Notebook: an antibody Fv against a DUF1883 domain-containing protein

The target is a DUF1883 domain-containing protein.

Target sequence: MSNFIHSREFLSAGDIVIVECDHQCNVRVMDDANFQDYRRGGQHRYYGGFYQRLPARIAIPHDGYWNTTIDLGGGRANIRYNIGYLKNRAA

Starting antibody, heavy and light chains, each numbered sequentially: VH: QVQLVESGGGLIQPGGSLRLSCAVSGFTFSNYGMTWVRQAPGKGLEWVSVIISQDIIGYADSVVGRFTISRDNSKNTLYLQMNSLRAEDTAVYYCASPSDGNDGGDSIEYWGQGTLVTVSS VL: DIQMTQSPSTLSASVGDRVTITCRASQSILNFLAWYQQKPGKAPKLLIYDASSLQSGVPSRFSGSGSGTEFTLTISSLQPDDFATYYCQQYLNPLVLTFGQGTKVDIK

Predicted structure:
Amino acid sequence: MSNFIHSREFLSAGDIVIVECDHQCNVRVMDDANFQDYRRGGQHRYYGGFYQRLPARIAIPHDGYWNTTIDLGGGRANIRYNIGYLKNRAA
Amino acid sequence: QVQLVESGGGLIQPGGSLRLSCAVSGFTFSNYGMTWVRQAPGKGLEWVSVIISQDIIGYADSVVGRFTISRDNSKNTLYLQMNSLRAEDTAVYYCASPSDGNDGGDSIEYWGQGTLVTVSS
Amino acid sequence: DIQMTQSPSTLSASVGDRVTITCRASQSILNFLAWYQQKPGKAPKLLIYDASSLQSGVPSRFSGSGSGTEFTLTISSLQPDDFATYYCQQYLNPLVLTFGQGTKVDIK
Repeated sequence: MSNFIHSREFLSAGDIVIVECDHQCNVRVMDDANFQDYRRGGQHRYYGGFYQRLPARIAIPHDGYWNTTIDLGGGRANIRYNIGYLKNRAA
Repeated sequence: QVQLVESGGGLIQPGGSLRLSCAVSGFTFSNYGMTWVRQAPGKGLEWVSVIISQDIIGYADSVVGRFTISRDNSKNTLYLQMNSLRAEDTAVYYCASPSDGNDGGDSIEYWGQGTLVTVSS
Repeated sequence: DIQMTQSPSTLSASVGDRVTITCRASQSILNFLAWYQQKPGKAPKLLIYDASSLQSGVPSRFSGSGSGTEFTLTISSLQPDDFATYYCQQYLNPLVLTFGQGTKVDIK
């Protein structure tokens, strides 16, 4: 199985994904189609990237289901993390 | 070296419109969120607006519906279209850029010199 | 909305004094807080980011501490160049960049 952490959530435009992690990591936020491509190891579009500076804050561009992933670039480690959301009024 | 240069300020009557511009150089403009911050004479700093992308924009309550932030990545230029101006919009307007390109709005490492907008009869 | 309240609004101090300025957030902003110095007629200058990280080129007499809702800027030994107005700014929500009202540091 792939070595990534995953959460799927319905989010509105202007909502913010907050990712805490005790290790530098890749944090990506993507729609369902791009998540399928990510999971298959294919090319995909995402928001976020590699974070040496945590927590990460990632703004949501439009309503929909969004997939947040945390990975260590192929590495494995037990990490402490949290994926949270700031829900904005009337996005 | 990073430079942010505002222009377009001036004297305008209440109800009028102005468009501010900010020319940016010294970094890859398209990778960064950009913000406007204003300061009324003798007052504190007030955040006005931030643009991360054409679809991800924030406005202060005091300006929402009247001001429009936009950017032209091909010209490395940030804009603020100000409509229905009021006396309380009188301020020095700073163009500002965060220190980190990934997250949009952030701590602000780079500031322009400011351009003065005066709204009076 | 996240509100930022600085205290004091003004203070008078002498060269060599230890100066402490506080900033309180109406809700947790984790470590997403910056401190700025501004002199009359000039744009603000970033001093501290992420609550406690010193910006490059800023003298080591400046330090920041705190997390969550309570934050402190400390000047360990005030210098003549430090008489200015100081602002905190939160950036937890990257679409809302709220500033505190400012603290003016005057010569005693």

Every structure and every outcome below is computed, by comparing modelled interfaces, and none is measured.

1. Versus the starting sequence, the light F32W + light D50T variant is probably the weaker binder, so the start remains the parent sequence. F32, in CDR-L1, packs against target P55 and R57, and W32 still reaches both. D50, in CDR-L2, forms a salt bridge with target R53, while T50 makes no lasting contact. The binder also shifts, and heavy D103 loses its salt bridge with R57. Threonine has no charge to offer an arginine, which may be part of the loss, but the two edits can't be separated here.

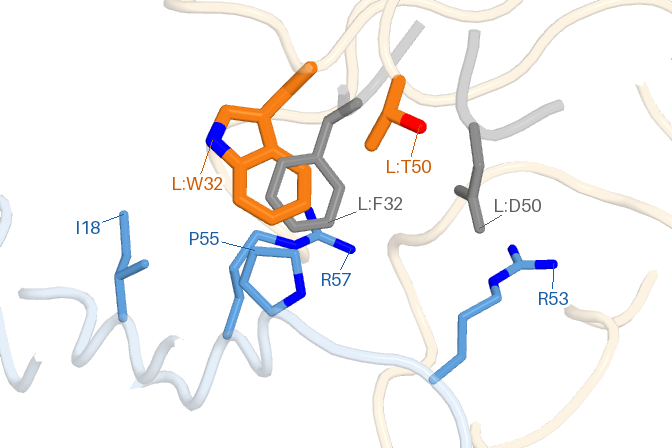
Light F32W and D50T beside target I18, R53, P55 and R57, with old side chains gray, new ones orange and target residues blue. Throughout, dashed lines are the polar contacts of just the one model drawn; only those that persist from model to model count as bonds in the text.

2. Swap in light L30F and the binder ends up, by prediction, a stronger binder; F30 is carried forward. L30, in CDR-L1, only grazes target I18 and P55. F30 packs against E20 and P55. Nearby, light F32 now also reaches R53, and light L92 reaches I18 and R57. On the heavy chain, D100 gives up its salt bridge with R53 and N102 its packing on Y51. The likely reason for the gain is size: the larger aromatic ring covers more of the target surface than leucine does.

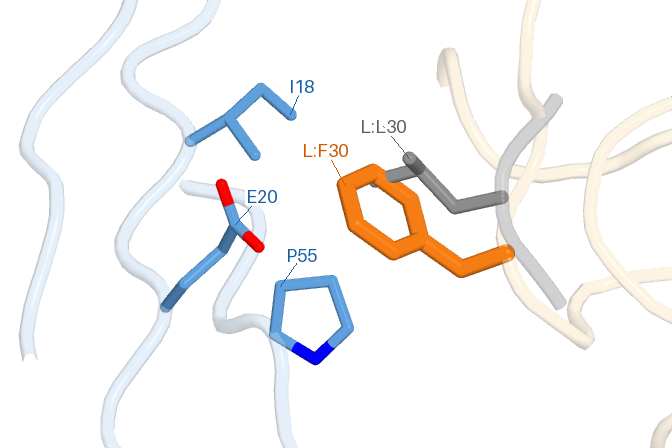
Light L30F beside target I18, E20 and P55.

3. Relative to the parent sequence, heavy I56V + light N31Y + light P94L seems to favor complex formation with the target, and by a large predicted margin. All three edits join the parent. Heavy V56, in CDR-H2, keeps the packing on target P61 but loses A59. Light N31, in CDR-L1, has no steady partner, whereas Y31 packs on R53 and L54. In CDR-L3, L94 rests on I16 and R57, just as P94 did. Y31 brings the clearest new contact, plausibly because its ring gives the target a broader surface, but no single edit can claim the gain.

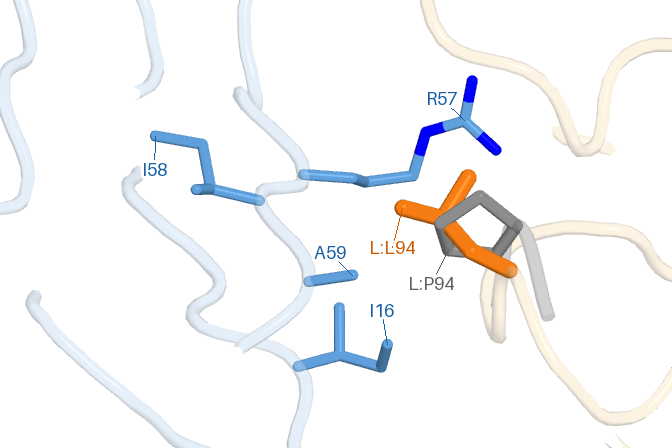
Light P94L beside target I16, R57, I58 and A59.

4. Incorporating light Y31I + light L95N will sharply reduce affinity, the prediction says, and neither edit is kept. In the parent sequence Y31 packs on target R53 and L54, and L95, in CDR-L3, packs on G14 and I16. The variant gives no reliable bound arrangement, so its new contacts can't be read. One plausible factor is polarity: asparagine is poorly suited to the greasy spot that L95 fills. How much the loss of the Y31 ring adds is unknown.

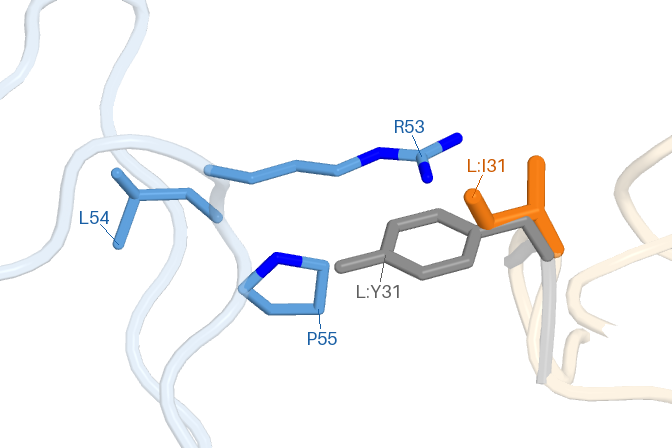
Light Y31I, laid onto the earlier design's pose, beside target R53, L54 and P55.

5. Versus the parent sequence, the light F32W variant is probably the weaker binder, and by a wide margin; F32 stays. This time the edit stands alone. F32 packs on target P55 and R57, while W32 holds only R57. Light F30 also loses I18, and light L95 loses I16. Tryptophan is aromatic too, so bulk is the likelier problem: the larger side chain seems to fit less well here and to disturb its neighbors.

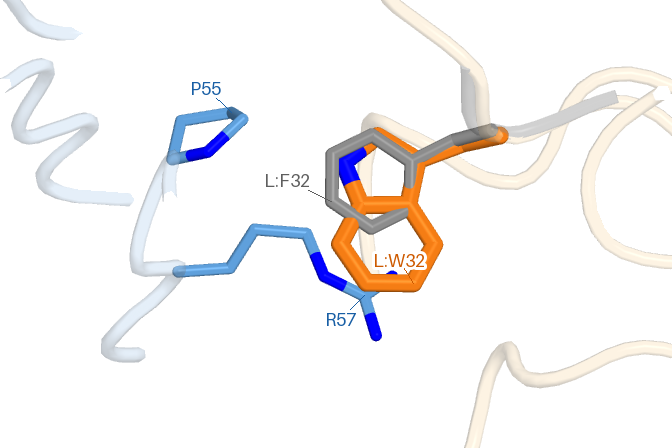
Light F32W beside target P55 and R57.

6. Swap in light L92I + light N93I and the binder ends up a much weaker binder by prediction, so the parent sequence is unchanged. Both positions lie in CDR-L3. L92 packs on target I18, R57 and L86; N93 packs on L86 and hydrogen-bonds to N88. With both isoleucines in place, no dependable docked structure emerges. Isoleucine can't form the side-chain hydrogen bond that asparagine can, which may contribute, though the share owed to each edit is unresolved.

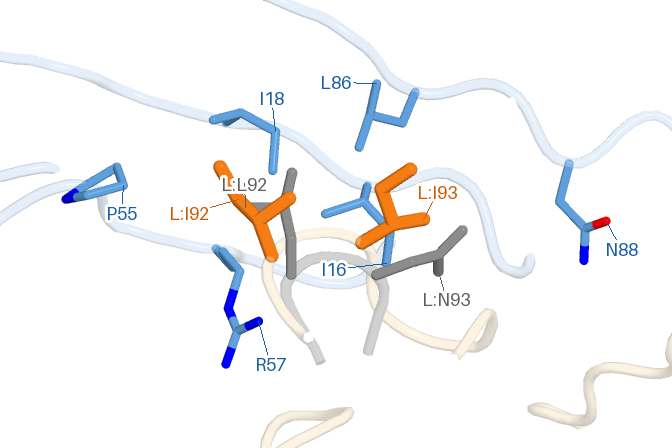
Light L92I and N93I beside target I16, I18, P55, R57, L86 and N88.

7. Relative to the parent sequence, light F32L + light Y91F + light L94K seems to disfavor complex formation with the target, a plain predicted loss, and the parent stands. L32 still packs on target P55 and R57. F91, in CDR-L3, keeps the hydrogen bond from its own backbone to R57. K94 trades leucine's packing on I16 for a side-chain hydrogen bond to the backbone of R57, still resting on that residue. A positive lysine beside an arginine is a likely handicap, but the three edits arrive together.

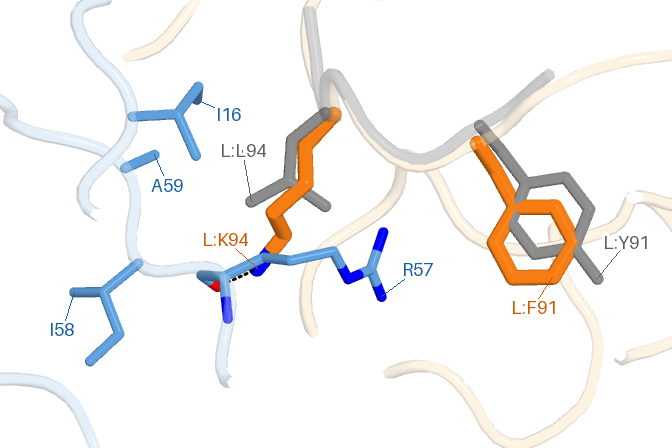
Light Y91F and L94K beside target I16, R57, I58 and A59.

8. Incorporating light Q27W + light N93A + light L94V will greatly reduce affinity, according to the model; none of the three is adopted. Q27, in CDR-L1, merely brushes target L86, and W27 finds no steady contact. V94 still packs on I16 and R57. The clearest change is at 93, where alanine drops the hydrogen bond to N88 and only skims I16 and L86. Alanine is small and nonpolar, so lost polarity and lost contact may both matter, without proof that this edit dominates.

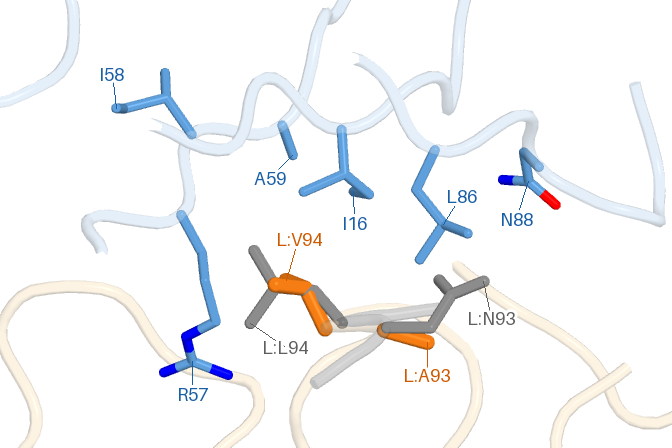
Light N93A and L94V beside target I16, R57, I58, A59, L86 and N88.

9. Versus the parent sequence, the light Y31R + light L94N + light L95Y variant is probably the weaker binder, by a large margin, and the parent is retained. Before the edits, Y31 packs on target R53 and L54, L94 on I16 and R57, and L95 on G14 and I16. Afterwards the predicted complex is too uncertain to interpret. R31 would put positive charge near R53, a plausible source of repulsion, but the other two edits could be equally to blame.

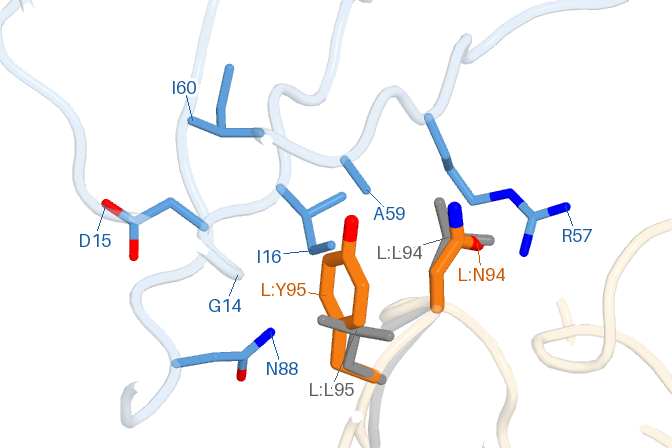
Light L94N and L95Y, laid onto the earlier design's pose, beside target G14, D15, I16, R57, A59, I60 and N88.

10. Swap in heavy S53Y and the binder ends up binding just like the parent sequence, as far as the prediction can tell; S53 is kept. S53, in CDR-H2, has no steady target contact. Y53 packs on target Y47 and A59, and its side chain hydrogen-bonds to the backbone of A59. The contacts don't explain why these additions bring no predicted gain.

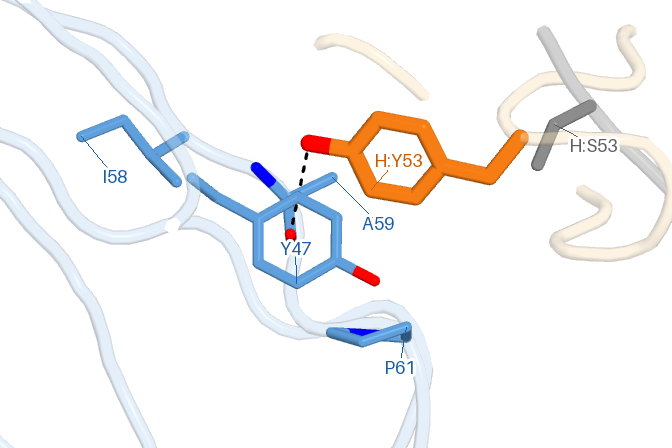
Heavy S53Y beside target Y47, I58, A59 and P61.

11. Relative to the parent sequence, heavy D55T + light L95Y seems to disfavor complex formation with the target, strongly so in the prediction, and both edits are dropped. D55, in CDR-H2, just touches target P61; T55 has no lasting contact. Y95 still packs on G14 and I16, as L95 did. The damage appears elsewhere: heavy I57 loses A91, heavy D106 loses its salt bridge with R57, and light N93 loses its hydrogen bond to N88. Tyrosine's extra size may disturb the fit around 95, though D55T remains a possible contributor.

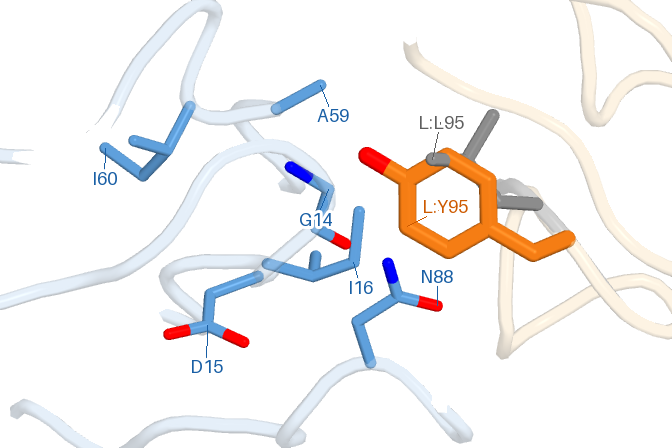
Light L95Y beside target G14, D15, I16, A59, I60 and N88.

12. Incorporating heavy G58R will reduce affinity, a plain loss by prediction, so G58 remains. G58, in CDR-H2, makes no steady contact. R58 gains several: its side chain hydrogen-bonds to the backbone of target A13 and R89, and it packs on R89 and A90. Even so, the predicted outcome is worse. The likely cost is charge, since the new arginine lies against a target arginine.

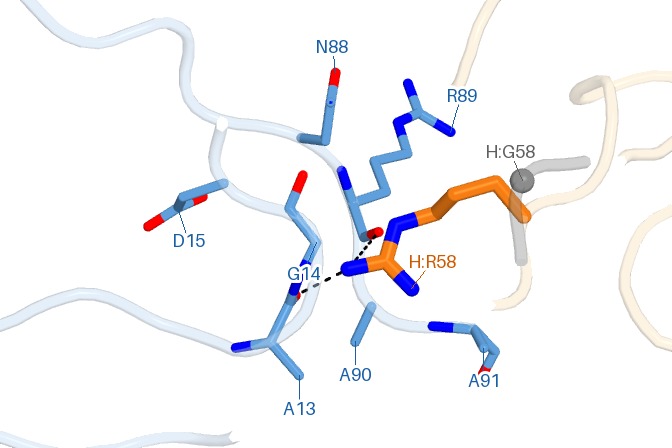
Heavy G58R beside target A13, G14, D15, N88, R89, A90 and A91.

13. Versus the parent sequence, the heavy S99G + light V96Q variant is probably the stronger binder, and both edits go forward. In CDR-H3, neither S99 nor G99 has a steady target contact. In CDR-L3, V96 grazes target N88, and Q96 grazes R89 instead. Heavy D55 now packs on P61. These small changes don't really explain the gain, and the two edits can't be told apart.

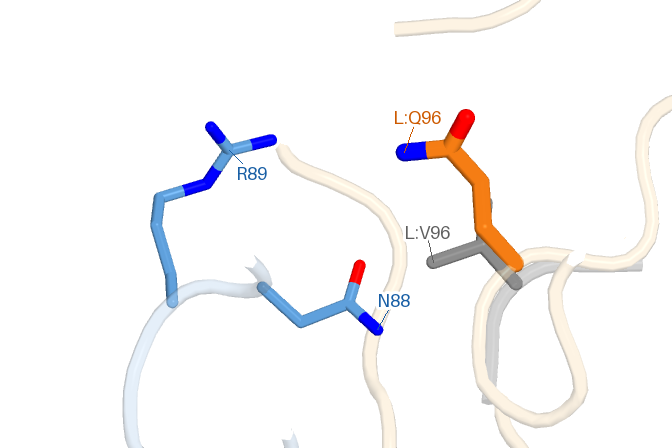
Light V96Q beside target N88 and R89.

14. Swap in light D50Q and the binder ends up binding just like the parent sequence in the prediction; D50 is kept. In CDR-L2, D50 forms a salt bridge with target R53, and Q50 replaces it with a hydrogen bond to the same arginine. Glutamine is uncharged but polar, so a polar partner for R53 may be enough here.

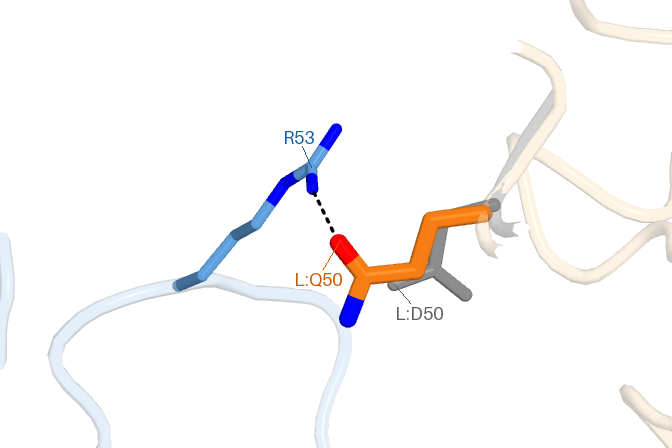
Light D50Q beside target R53.

15. Relative to the parent sequence, heavy I52L + heavy D103V + light F32D seems to disfavor complex formation with the target, and the predicted loss is large; the parent is untouched. Neither heavy position, 52 in CDR-H2 or 103 in CDR-H3, has a steady contact before or after. Light D32 gains salt bridges with target R53 and R57 but loses F32's packing on P55. The new charge pairs apparently don't make up for the missing aromatic ring, although the heavy edits may also play a part.

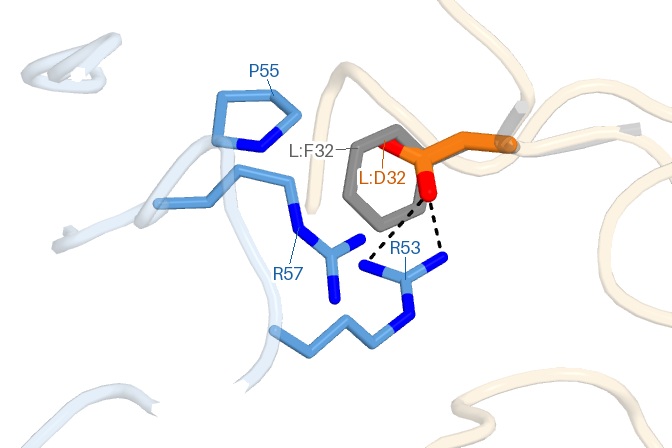
Light F32D beside target R53, P55 and R57.

16. Incorporating heavy Y59L + light F32K will strongly reduce affinity, by prediction, and the parent sequence holds. Heavy L59, in CDR-H2, packs on target A91 just as Y59 does. Light K32 loses P55 and sits against R57, positive beside positive. That repulsion, together with the lost ring, is the likely reason, even with heavy D103 regaining a salt bridge with R57.

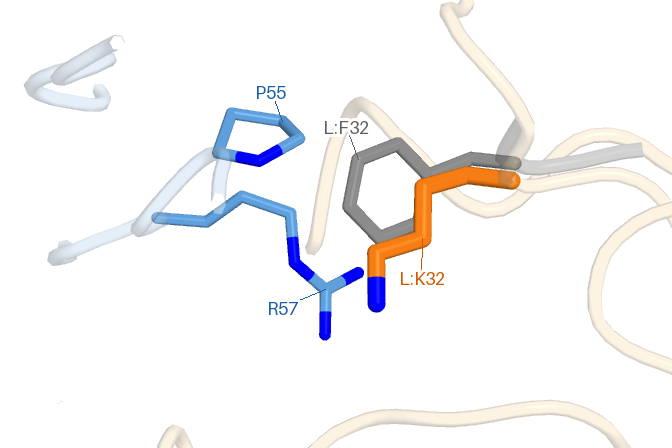
Light F32K beside target P55 and R57.

17. Versus the parent sequence, the light N93T + light Q96Y variant is probably the weaker binder, and far weaker at that; neither edit stays. T93 loses N93's packing on target L86 and its hydrogen bond to N88, making a backbone hydrogen bond to R57 instead. Y96 only grazes R89, as Q96 did. The binder shifts, and light D50 loses its salt bridge with R53. Threonine's shorter side chain may be unable to replace asparagine's contacts, but Q96Y could share the blame.

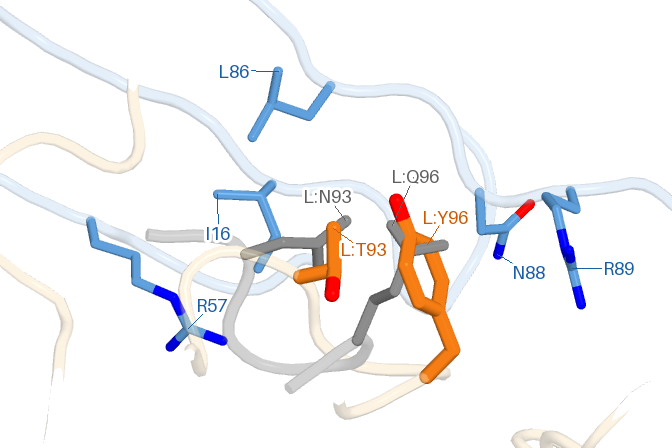
Light N93T and Q96Y beside target I16, R57, L86, N88 and R89.

18. Swap in heavy Y59L and the binder ends up binding just like the parent sequence, the prediction suggests, so Y59 remains. Tested alone, L59 keeps the packing on target A91, which suggests that a nonpolar surface is sufficient here. It also points to light F32K as the main source of the loss in round 16.

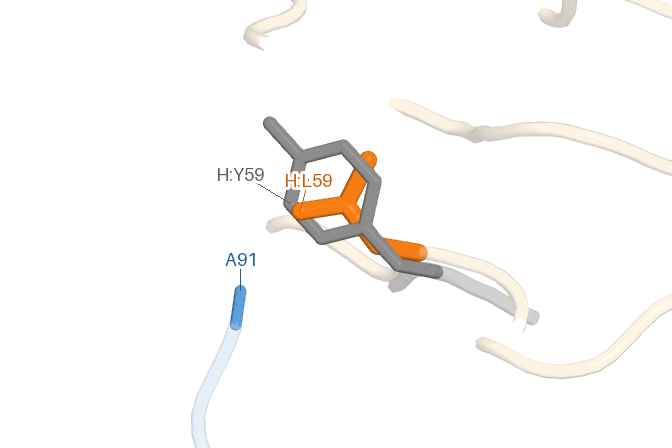
Heavy Y59L beside target A91.

The overall best is the parent sequence set in round 13, carrying heavy I56V and S99G with light L30F, N31Y, P94L and V96Q. It is predicted to bind far better than the start.

Final antibody, heavy and light chains: VH: QVQLVESGGGLIQPGGSLRLSCAVSGFTFSNYGMTWVRQAPGKGLEWVSVIISQDVIGYADSVVGRFTISRDNSKNTLYLQMNSLRAEDTAVYYCASPGDGNDGGDSIEYWGQGTLVTVSS VL: DIQMTQSPSTLSASVGDRVTITCRASQSIFYFLAWYQQKPGKAPKLLIYDASSLQSGVPSRFSGSGSGTEFTLTISSLQPDDFATYYCQQYLNLLQLTFGQGTKVDIK

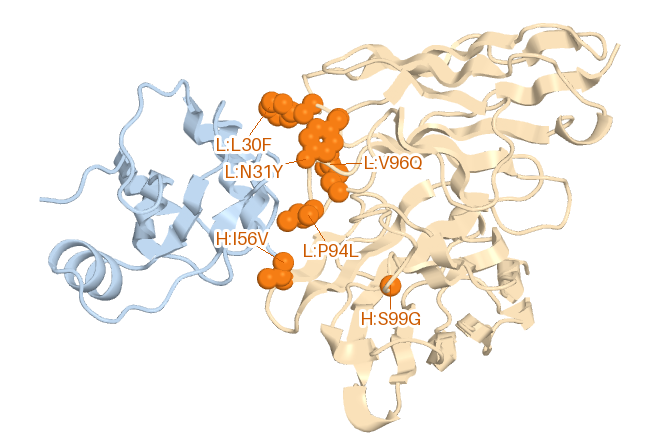
The whole final complex, target pale blue and binder pale orange, with side chains that differ from the start shown as orange spheres.

What this target wants, as far as the predictions show, is a mostly nonpolar light-chain surface with polar or acidic partners for its arginines. Light 32 is the most demanding position: phenylalanine is favored against P55 and R57, tryptophan fails alone, and lysine, aspartate and leucine all fare worse in company. Light 30 favors phenylalanine over leucine. Tyrosine at light 31 looks useful, though it was never tested alone.

In CDR-L3, the predictions favor leucine at 92, 94 and 95 and asparagine at 93, where it can reach N88. Every departure from these came in a losing combination, so the cost of each is uncertain. Light 50 needs a partner for R53, and aspartate or glutamine will serve. Heavy 59 accepts tyrosine or leucine against A91, and heavy 53 tolerates tyrosine without profit.

The main thing to avoid is added positive charge near R57 or R89, as at light 32 or heavy 58. New contacts alone are also a poor guide: several edits gained them and were still predicted to bind no better, or worse.